# A minibinder against a helical surface of gluconokinase

This site on gluconokinase from unclassified Candidatus Saccharibacteria posed a mixed chemical problem. Its helices placed leucine, valine and proline among histidines and charged residues, so a binder had to cover nonpolar patches while leaving polar groups a partner or access to water. All structures and binding outcomes described here were computed, and none came from an assay.

Target sequence: MAARYLITGVAGTGKSTVAHQLHKRGYAAYDADSGFSYYVNKKTRQRVPHPKTPSLEWYAKHERIFDENVLQDLFQKHTGEQLFLASITANQSKYYPKFDKIFLLTANDKLLAHRLKSRTTSDFGKHPVDLHRVLSGRPDFDAELRAAGAIEIDSSKSIETVVGQILDHLNESL

Starting binder: DEELYFERLEDPDDIWAYAYTYRDDEGRRRLIIFLIGWDENDNARFAFSPPYDAEAVGRRRLERLRRRAIRRFRRRLRR

Predicted starting complex, target first:
Amino acid sequence: MAARYLITGVAGTGKSTVAHQLHKRGYAAYDADSGFSYYVNKKTRQRVPHPKTPSLEWYAKHERIFDENVLQDLFQKHTGEQLFLASITANQSKYYPKFDKIFLLTANDKLLAHRLKSRTTSDFGKHPVDLHRVLSGRPDFDAELRAAGAIEIDSSKSIETVVGQILDHLNESL
Amino acid sequence: DEELYFERLEDPDDIWAYAYTYRDDEGRRRLIIFLIGWDENDNARFAFSPPYDAEAVGRRRLERLRRRAIRRFRRRLRR
Repeated sequence: MAARYLITGVAGTGKSTVAHQLHKRGYAAYDADSGFSYYVNKKTRQRVPHPKTPSLEWYAKHERIFDENVLQDLFQKHTGEQLFLASITANQSKYYPKFDKIFLLTANDKLLAHRLKSRTTSDFGKHPVDLHRVLSGRPDFDAELRAAGAIEIDSSKSIETVVGQILDHLNESL
Repeated sequence: DEELYFERLEDPDDIWAYAYTYRDDEGRRRLIIFLIGWDENDNARFAFSPPYDAEAVGRRRLERLRRRAIRRFRRRLRR
């Protein structure tokens, strides 16, 4: 069955882990942080490198966006199949209509903070600027996704439960 | 360039405290104390100090400012 699925949520909700587990189960599943997005200056729209330790002032002037060409190539590569994209970007709402279902991974702020501090795969969110940005922005982000009709998945559950719940929502034959 | 000071109390479910420096738009080094606490639903509450001149705040003064900030913030969280 051909369909496109977005898996989104703030940093620390486990988007990359979910994409990895779906990939291991044989699905076409991608993590947008691995070559699908980049930072731009909000005024000039020019691509800029991400600083190692950005200030709050830097984040006020810059945002992460999808690379539209890479996204279109991905859709073309997987025409006629199920495709999962795990992502969070500033412009992703432009692409909600291109997805058949949107999943929102949620967690409370303490769990998010503990996950971001303890993970070994990335330093993102260990610096207080990043941590504040993620936690302070979470309520509005989650509300936006709820209003867009996203299916909420509690990411505090085991990875097996989270993936199982996502896959249960794909079963239209019941 | 940036100094990060993080103190986790013996209970990691208590207030998280950072003291860090950054450069403002004029290139001046600023120091800020940033606190995270948790409400009854484990959602974050925040407190920030004013930005200090990083060159004017020594380690002893920083520790006193940090401890005072934590005590005040803990009282606010319990309301």

The 79-residue minibinder faced the site with four β-strands. Each variant was made from the best design so far and compared with it, and only improvements were carried forward.

## The second strand

Tyr20Phe removed the hydroxyl from a binder ring that lay against target His127, Pro128 and Val129. By the model, the variant was less likely to bind. Phe20 held no consistent contact, and two salt bridges to target Lys110 disappeared. The hydroxyl may have helped seat the ring.

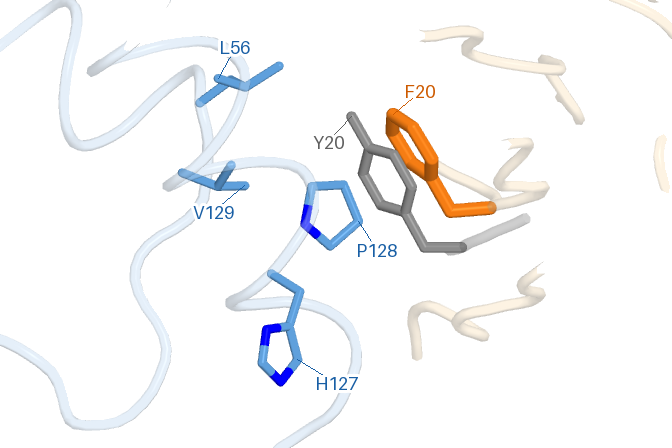
Tyr20Phe, with the old side chain in gray, the new one in orange, and target Leu56, His127, Pro128 and Val129 in blue. Only one of the repeated predictions is pictured each time, with dashes for its possible hydrogen bonds; the text goes by what most predictions agree on, which may be fewer bonds.

Ala17Val enlarged a residue with no regular target contact. Predicted binding became more likely, and the substitution was kept. Val17 also stayed clear of the target, but binder Asn43 gained a hydrogen bond to the backbone of target Asp109, and binder Asp14 replaced Asp13 and Asp42 as the salt-bridge partner of target Lys110. Valine favors β-strands and may have steadied the sheet.

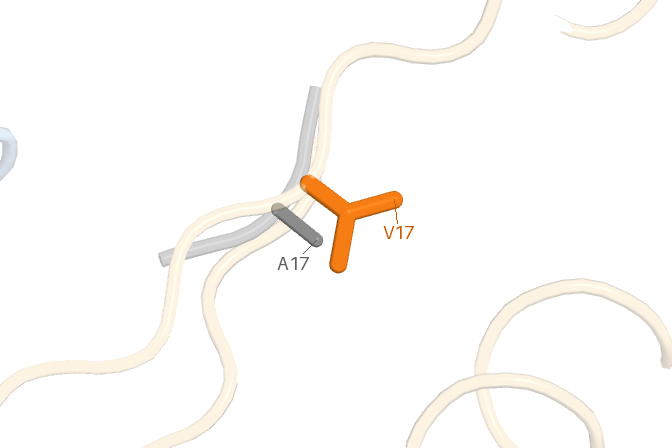
Ala17Val, with no target residue near enough to draw.

## The fourth strand and target His132

Phe48Leu replaced a ring resting on target His132 with an aliphatic branch. The model found this variant less likely to bind. Leu48 still touched the histidine, suggesting that a flat ring suited that surface better.

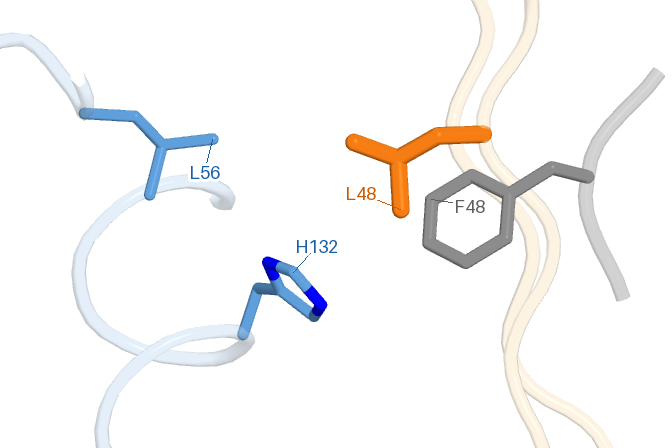
Phe48Leu beside target Leu56 and His132.

Phe48Gln exchanged the same ring for a polar amide. The modelled chance of binding fell. Gln48 made no lasting contact, perhaps because a flexible amide was better satisfied in water.

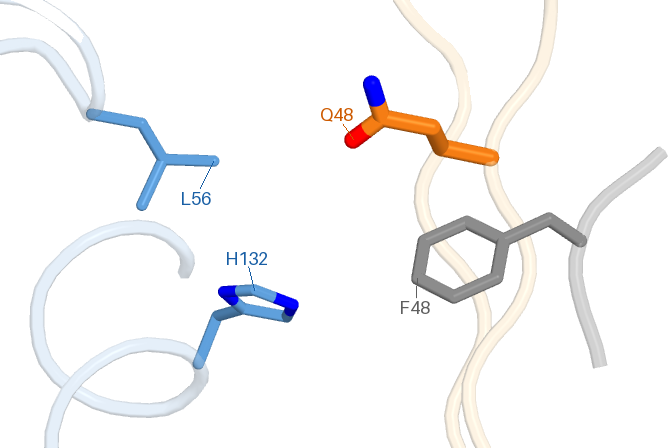
Phe48Gln beside target Leu56 and His132.

Phe46Val shortened a side chain that spanned target His132, Leu135 and Ser136. Binding became far less likely in the model. Val46 only grazed Ser136 and apparently lacked the reach to cover this stretch of helix.

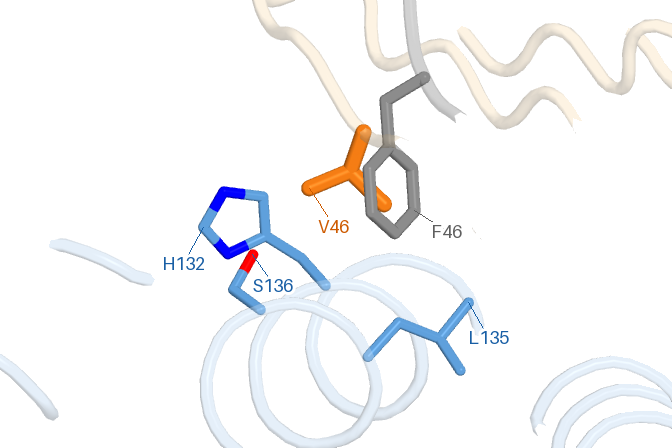
Phe46Val with target His132, Leu135 and Ser136.

Glu3Ala/Asn41Gln/Ala44Lys/Phe48Trp changed four binder residues. Glu3 had no stable contact, Asn41 brushed target Asn108, Ala44 touched target Asp109 and hydrogen-bonded to it through the backbone, and Phe48 met target His132. This variant was predicted to be far less likely to bind. No reliable bound arrangement emerged, so contacts could not identify the cause.

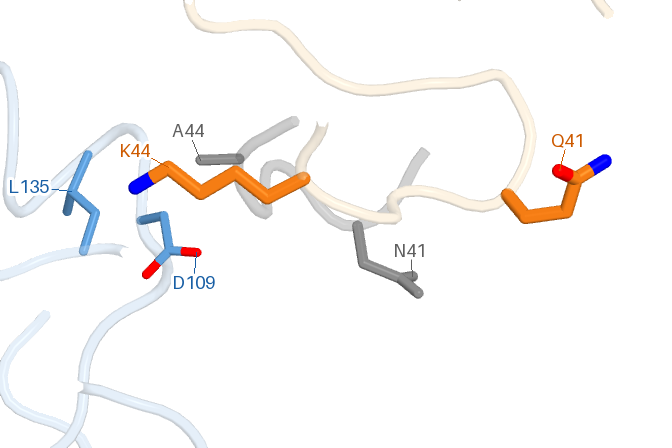
Ala44Lys and Asn41Gln, overlaid on the earlier design's pose, with target Asp109 and Leu135.

In Tyr22Gln/Ile36Val/Phe46Trp/Ala47Leu, binder Tyr22 and Ala47 had lacked steady contacts, Ile36 had touched target Leu131, and Phe46 had covered target His132, Leu135 and Ser136. The model judged the combination more likely to bind, and it became the best design so far. Trp46 retained all three contacts and added a hydrogen bond to His132. Gln22 hydrogen-bonded to the backbone of target Thr53 and Pro54 and leaned on target Ser55, while Val36 made only faint contacts and Leu47 none. The new hydrogen bonds plausibly helped, although no substitution was isolated.

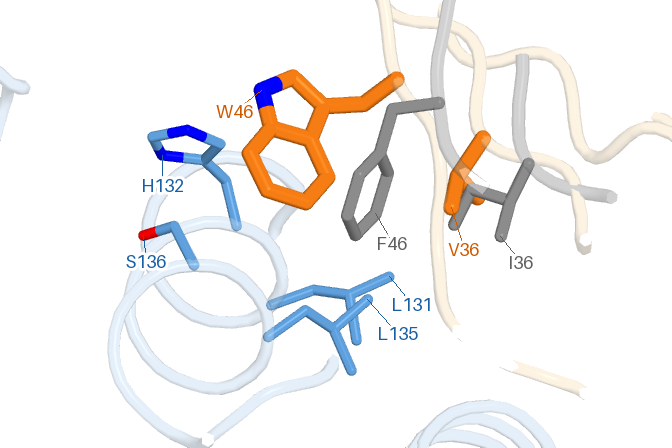
Phe46Trp and Ile36Val with target Leu131, His132, Leu135 and Ser136.

Phe6Leu/Asp14Asn/Phe34Leu/Trp46Phe altered the partners of target Lys117 (Phe6), Lys110 (Asp14), and Pro128 and His132 (Phe34), along with the new tryptophan. It was less likely to bind, according to the model. Leu6 kept its contact, but Asn14 lost the salt bridge, Leu34 left His132, and Phe46 could not hydrogen-bond to it. Any of these losses could have contributed.

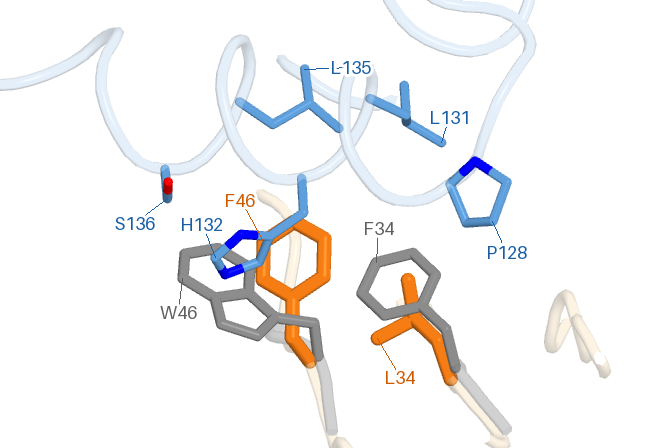
Trp46Phe and Phe34Leu with target Pro128, His132, Leu135 and Ser136.

## The helix around target Lys110

Trp16Val put a small branched residue where an indole had covered target Ala113, His114 and Lys117. The predicted likelihood of binding dropped sharply. Val16 scarcely reached Lys117, and binder Phe6 lost that lysine too. The broad ring probably both covered the helix and supported its neighbor.

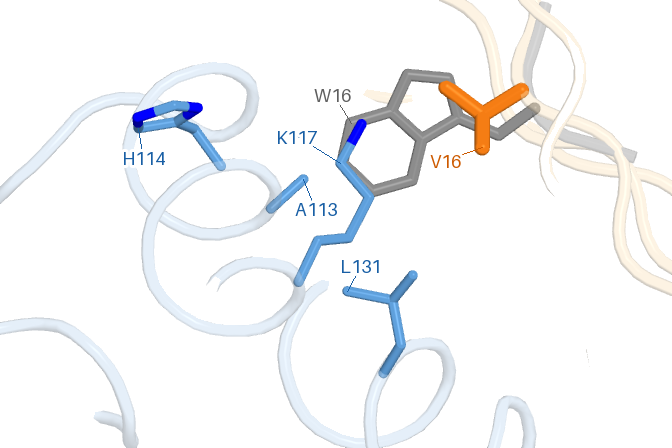
Trp16Val with target Ala113, His114, Lys117 and Leu131.

Asp42Gly stripped the side chain from a residue that touched target Asn108 and Lys110 and formed backbone hydrogen bonds with target Asp109 and Lys110. The model rated binding about as likely as before, and Asp42 stayed. Gly42 made only glancing contacts, and binder Asn43 lost its hydrogen bond to target Arg138. These interactions apparently contributed little overall.

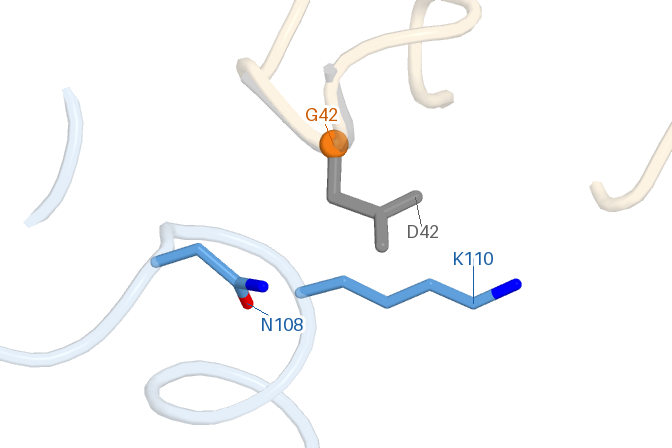
Asp42Gly beside target Asn108 and Lys110.

## The surface from target His127 to Arg138

Leu4Ile/Tyr20Phe/Phe34Trp/Asn43Phe changed three residues gathered around target Pro128, plus the asparagine bonded to target Arg138. By the model, binding was far less likely. The binder shifted: Ile4 and Phe43 held no contacts and Phe20 kept only Pro128, although Trp34 retained the old ring's partners. Tyr20Phe had been unfavorable alone, but its share here was unresolved.

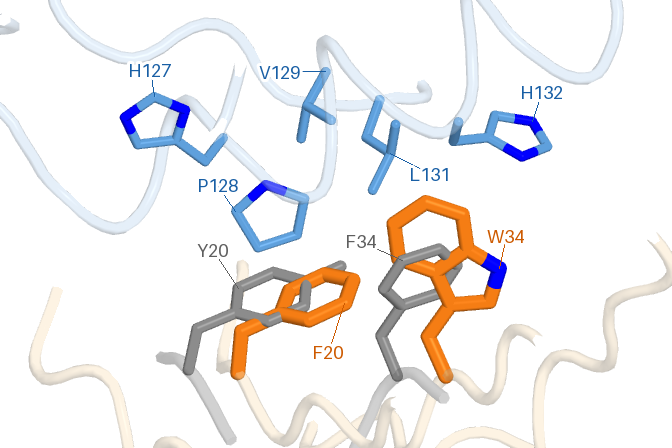
Phe34Trp and Tyr20Phe with target His127, Pro128, Val129 and His132.

Arg8Lys/Asp14Glu/Phe34Tyr/Trp46Met replaced a like charge near target Lys110, that lysine's salt-bridge partner, and two rings on target His132. The computed likelihood of binding was essentially unchanged, and the set was not kept. Lys8 brushed target His114, while Glu14 hydrogen-bonded to it and preserved the salt bridge. Met46 covered target His132, Leu135 and Ser136, and Tyr34 supplied a hydrogen bond to His132, possibly compensating for the one lost with tryptophan.

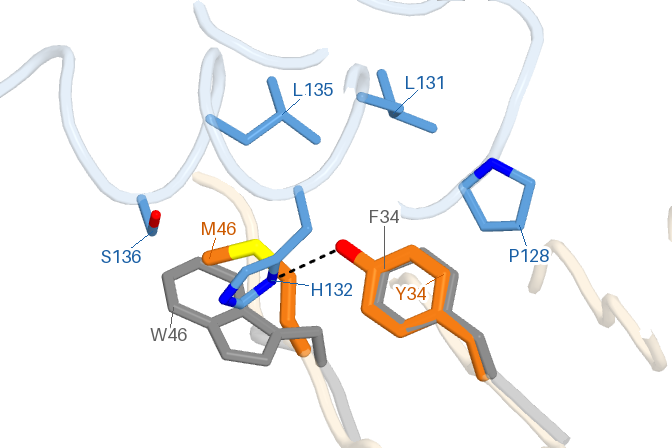
Trp46Met and Phe34Tyr with target Pro128, His132, Leu135 and Ser136.

Trp46Pro exchanged the indole over target His132, Leu135 and Ser136 for a ring closed onto the backbone. This left the design far less likely to bind in the model. Pro46 touched only His132. Besides covering less surface, proline lacks a backbone NH and may have disturbed the strand.

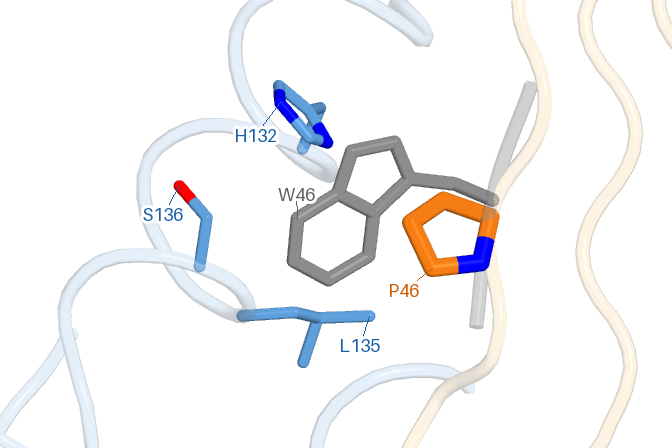
Trp46Pro with target His132, Leu135 and Ser136.

Glu2Gln/Tyr20Phe/Phe34Met/Asn43Leu altered the hydrogen-bond partners of target Thr53 (Glu2) and Arg138 (Asn43), and two rings on target Pro128. The model considered it far less likely to bind. Gln2 switched to target His127, Phe20 and Met34 held only Pro128, and Leu43 made marginal contacts. Binder Trp46 also lost its hydrogen bond, suggesting that the disruption spread across the aromatic face.

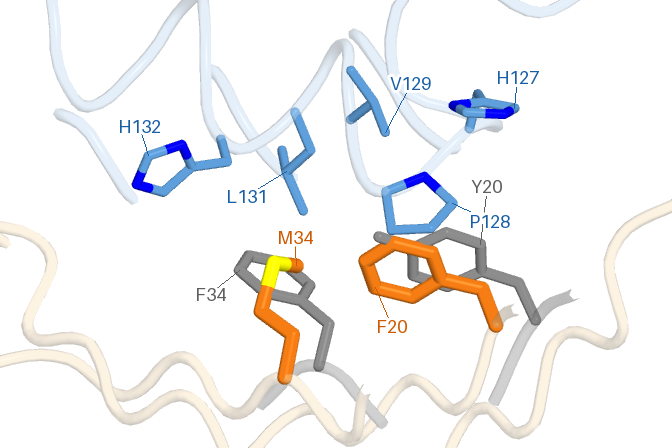
Phe34Met and Tyr20Phe with target His127, Pro128, Val129 and His132.

Ala44His placed an imidazole where a methyl had nestled against target Asp109 and Leu135. Binding was predicted to be less likely. His44 kept the backbone hydrogen bond and added bonds to target Asp109 and Ser136, but binder Trp46 lost its bond to target His132 and its contact with Leu135. Crowding the tryptophan probably cost more than the new bonds returned.

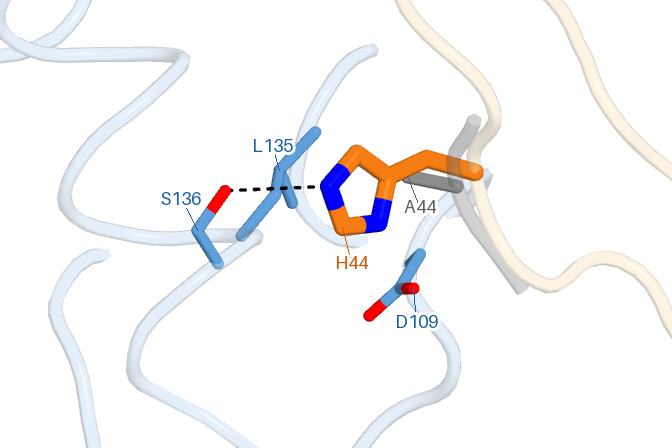
Ala44His with target Asp109, Leu135 and Ser136.

Trp46Tyr substituted a phenol for the indole on target His132, Leu135 and Ser136. The variant came out less likely to bind, by the model. Tyr46 touched His132 and Ser136 but missed Leu135 and made no hydrogen bond, so an aromatic ring alone seemed insufficient.

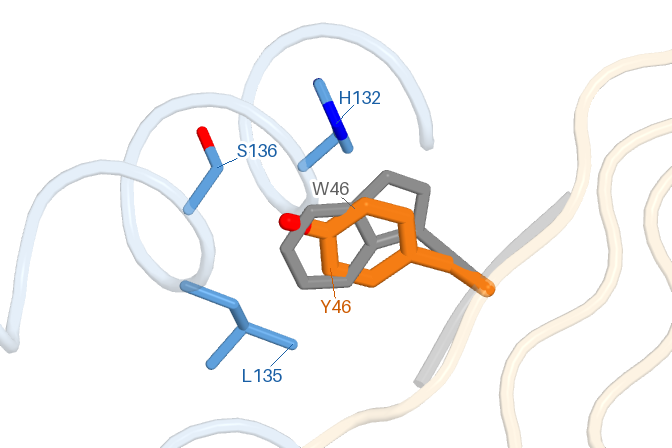
Trp46Tyr with target His132, Leu135 and Ser136.

## The flanks at target Lys110 and Thr53

Arg8Tyr/Trp16Phe/Gln22Tyr/Trp38Glu involved both flanks. Binder Arg8 had sat near target Lys110, Trp16 on target Ala113, His114 and Lys117, Gln22 on the target's Thr53 loop, and Trp38 on target Asp109, Lys110, Ala113 and Leu135. Modelled binding became far less likely. The binder could not be placed with confidence, leaving no contacts to interpret. One possible cause was the exchange of a large ring for a negative charge beside Asp109.

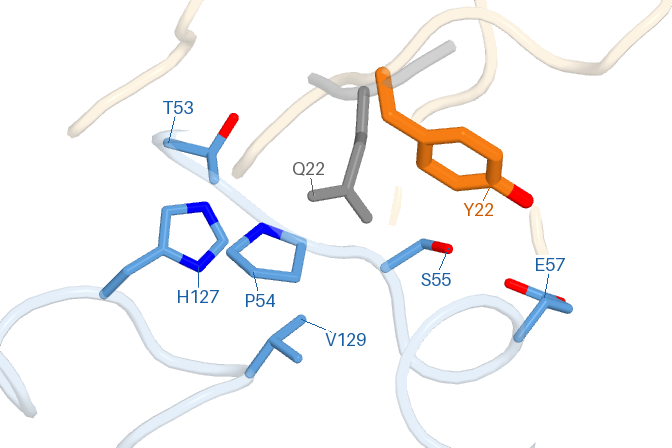
Gln22Tyr, overlaid on the earlier design's pose, with target Thr53, Pro54, Ser55 and Glu57.

Asp14Glu lengthened the acid paired with target Lys110. The model found binding neither more nor less likely, and Asp14 stayed. Glu14 kept the salt bridge and added a hydrogen bond to target His114, while binder Asn43 lost its bond to target Arg138. Either acid appeared to serve.

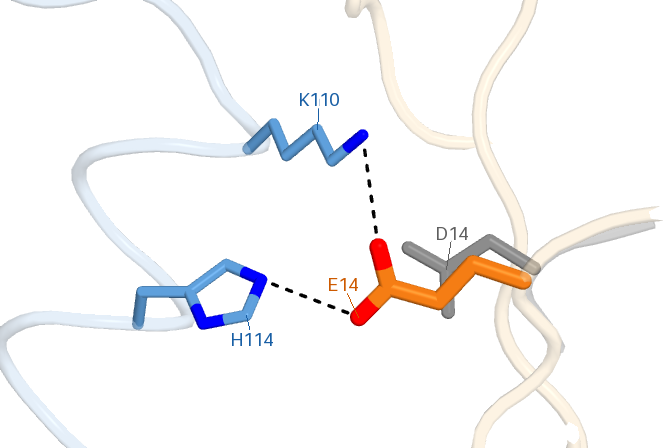
Asp14Glu beside target Lys110 and His114.

## The whole interface

The overall best design carried Ala17Val/Tyr22Gln/Ile36Val/Phe46Trp/Ala47Leu. By the model, it was far more likely to bind than the starting design, and its interface was predicted with confidence.

Final binder: DEELYFERLEDPDDIWVYAYTQRDDEGRRRLIIFLVGWDENDNARWLFSPPYDAEAVGRRRLERLRRRAIRRFRRRLRR

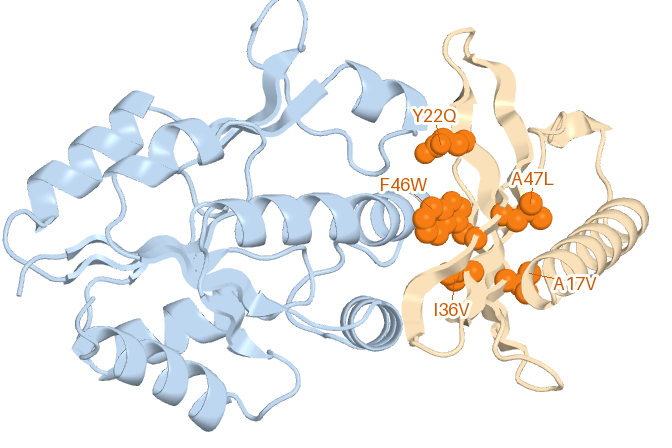
The final complex, with the target in pale blue, the binder in pale orange, and side chains that differ from the start as orange spheres.

The predictions favored a sheet that laid large, mostly aromatic side chains across the target's helices. Single substitutions supported binder Trp16 over target Ala113, His114 and Lys117, Tyr20 with its hydroxyl at target Pro128, and Phe48 at target His132. Binder position 46 did best with a large, mainly nonpolar side chain reaching target His132, Leu135 and Ser136 together. Tryptophan filled that role, and methionine was tolerated in a combination that included Tyr34. Binder Tyr18, Phe34 and Trp38 completed the face but were never changed alone.

Around that face, the predictions favored a small residue at binder position 44 and valine at 17. An acid at 14 and glutamine at 22 offered plausible polar contacts, although neither was shown to be necessary. The predictions disfavored valine at 16, valine, proline or tyrosine at 46, phenylalanine at 20, leucine or glutamine at 48, and extra hydrogen bonds at 44 that came at the expense of a neighbor's packing.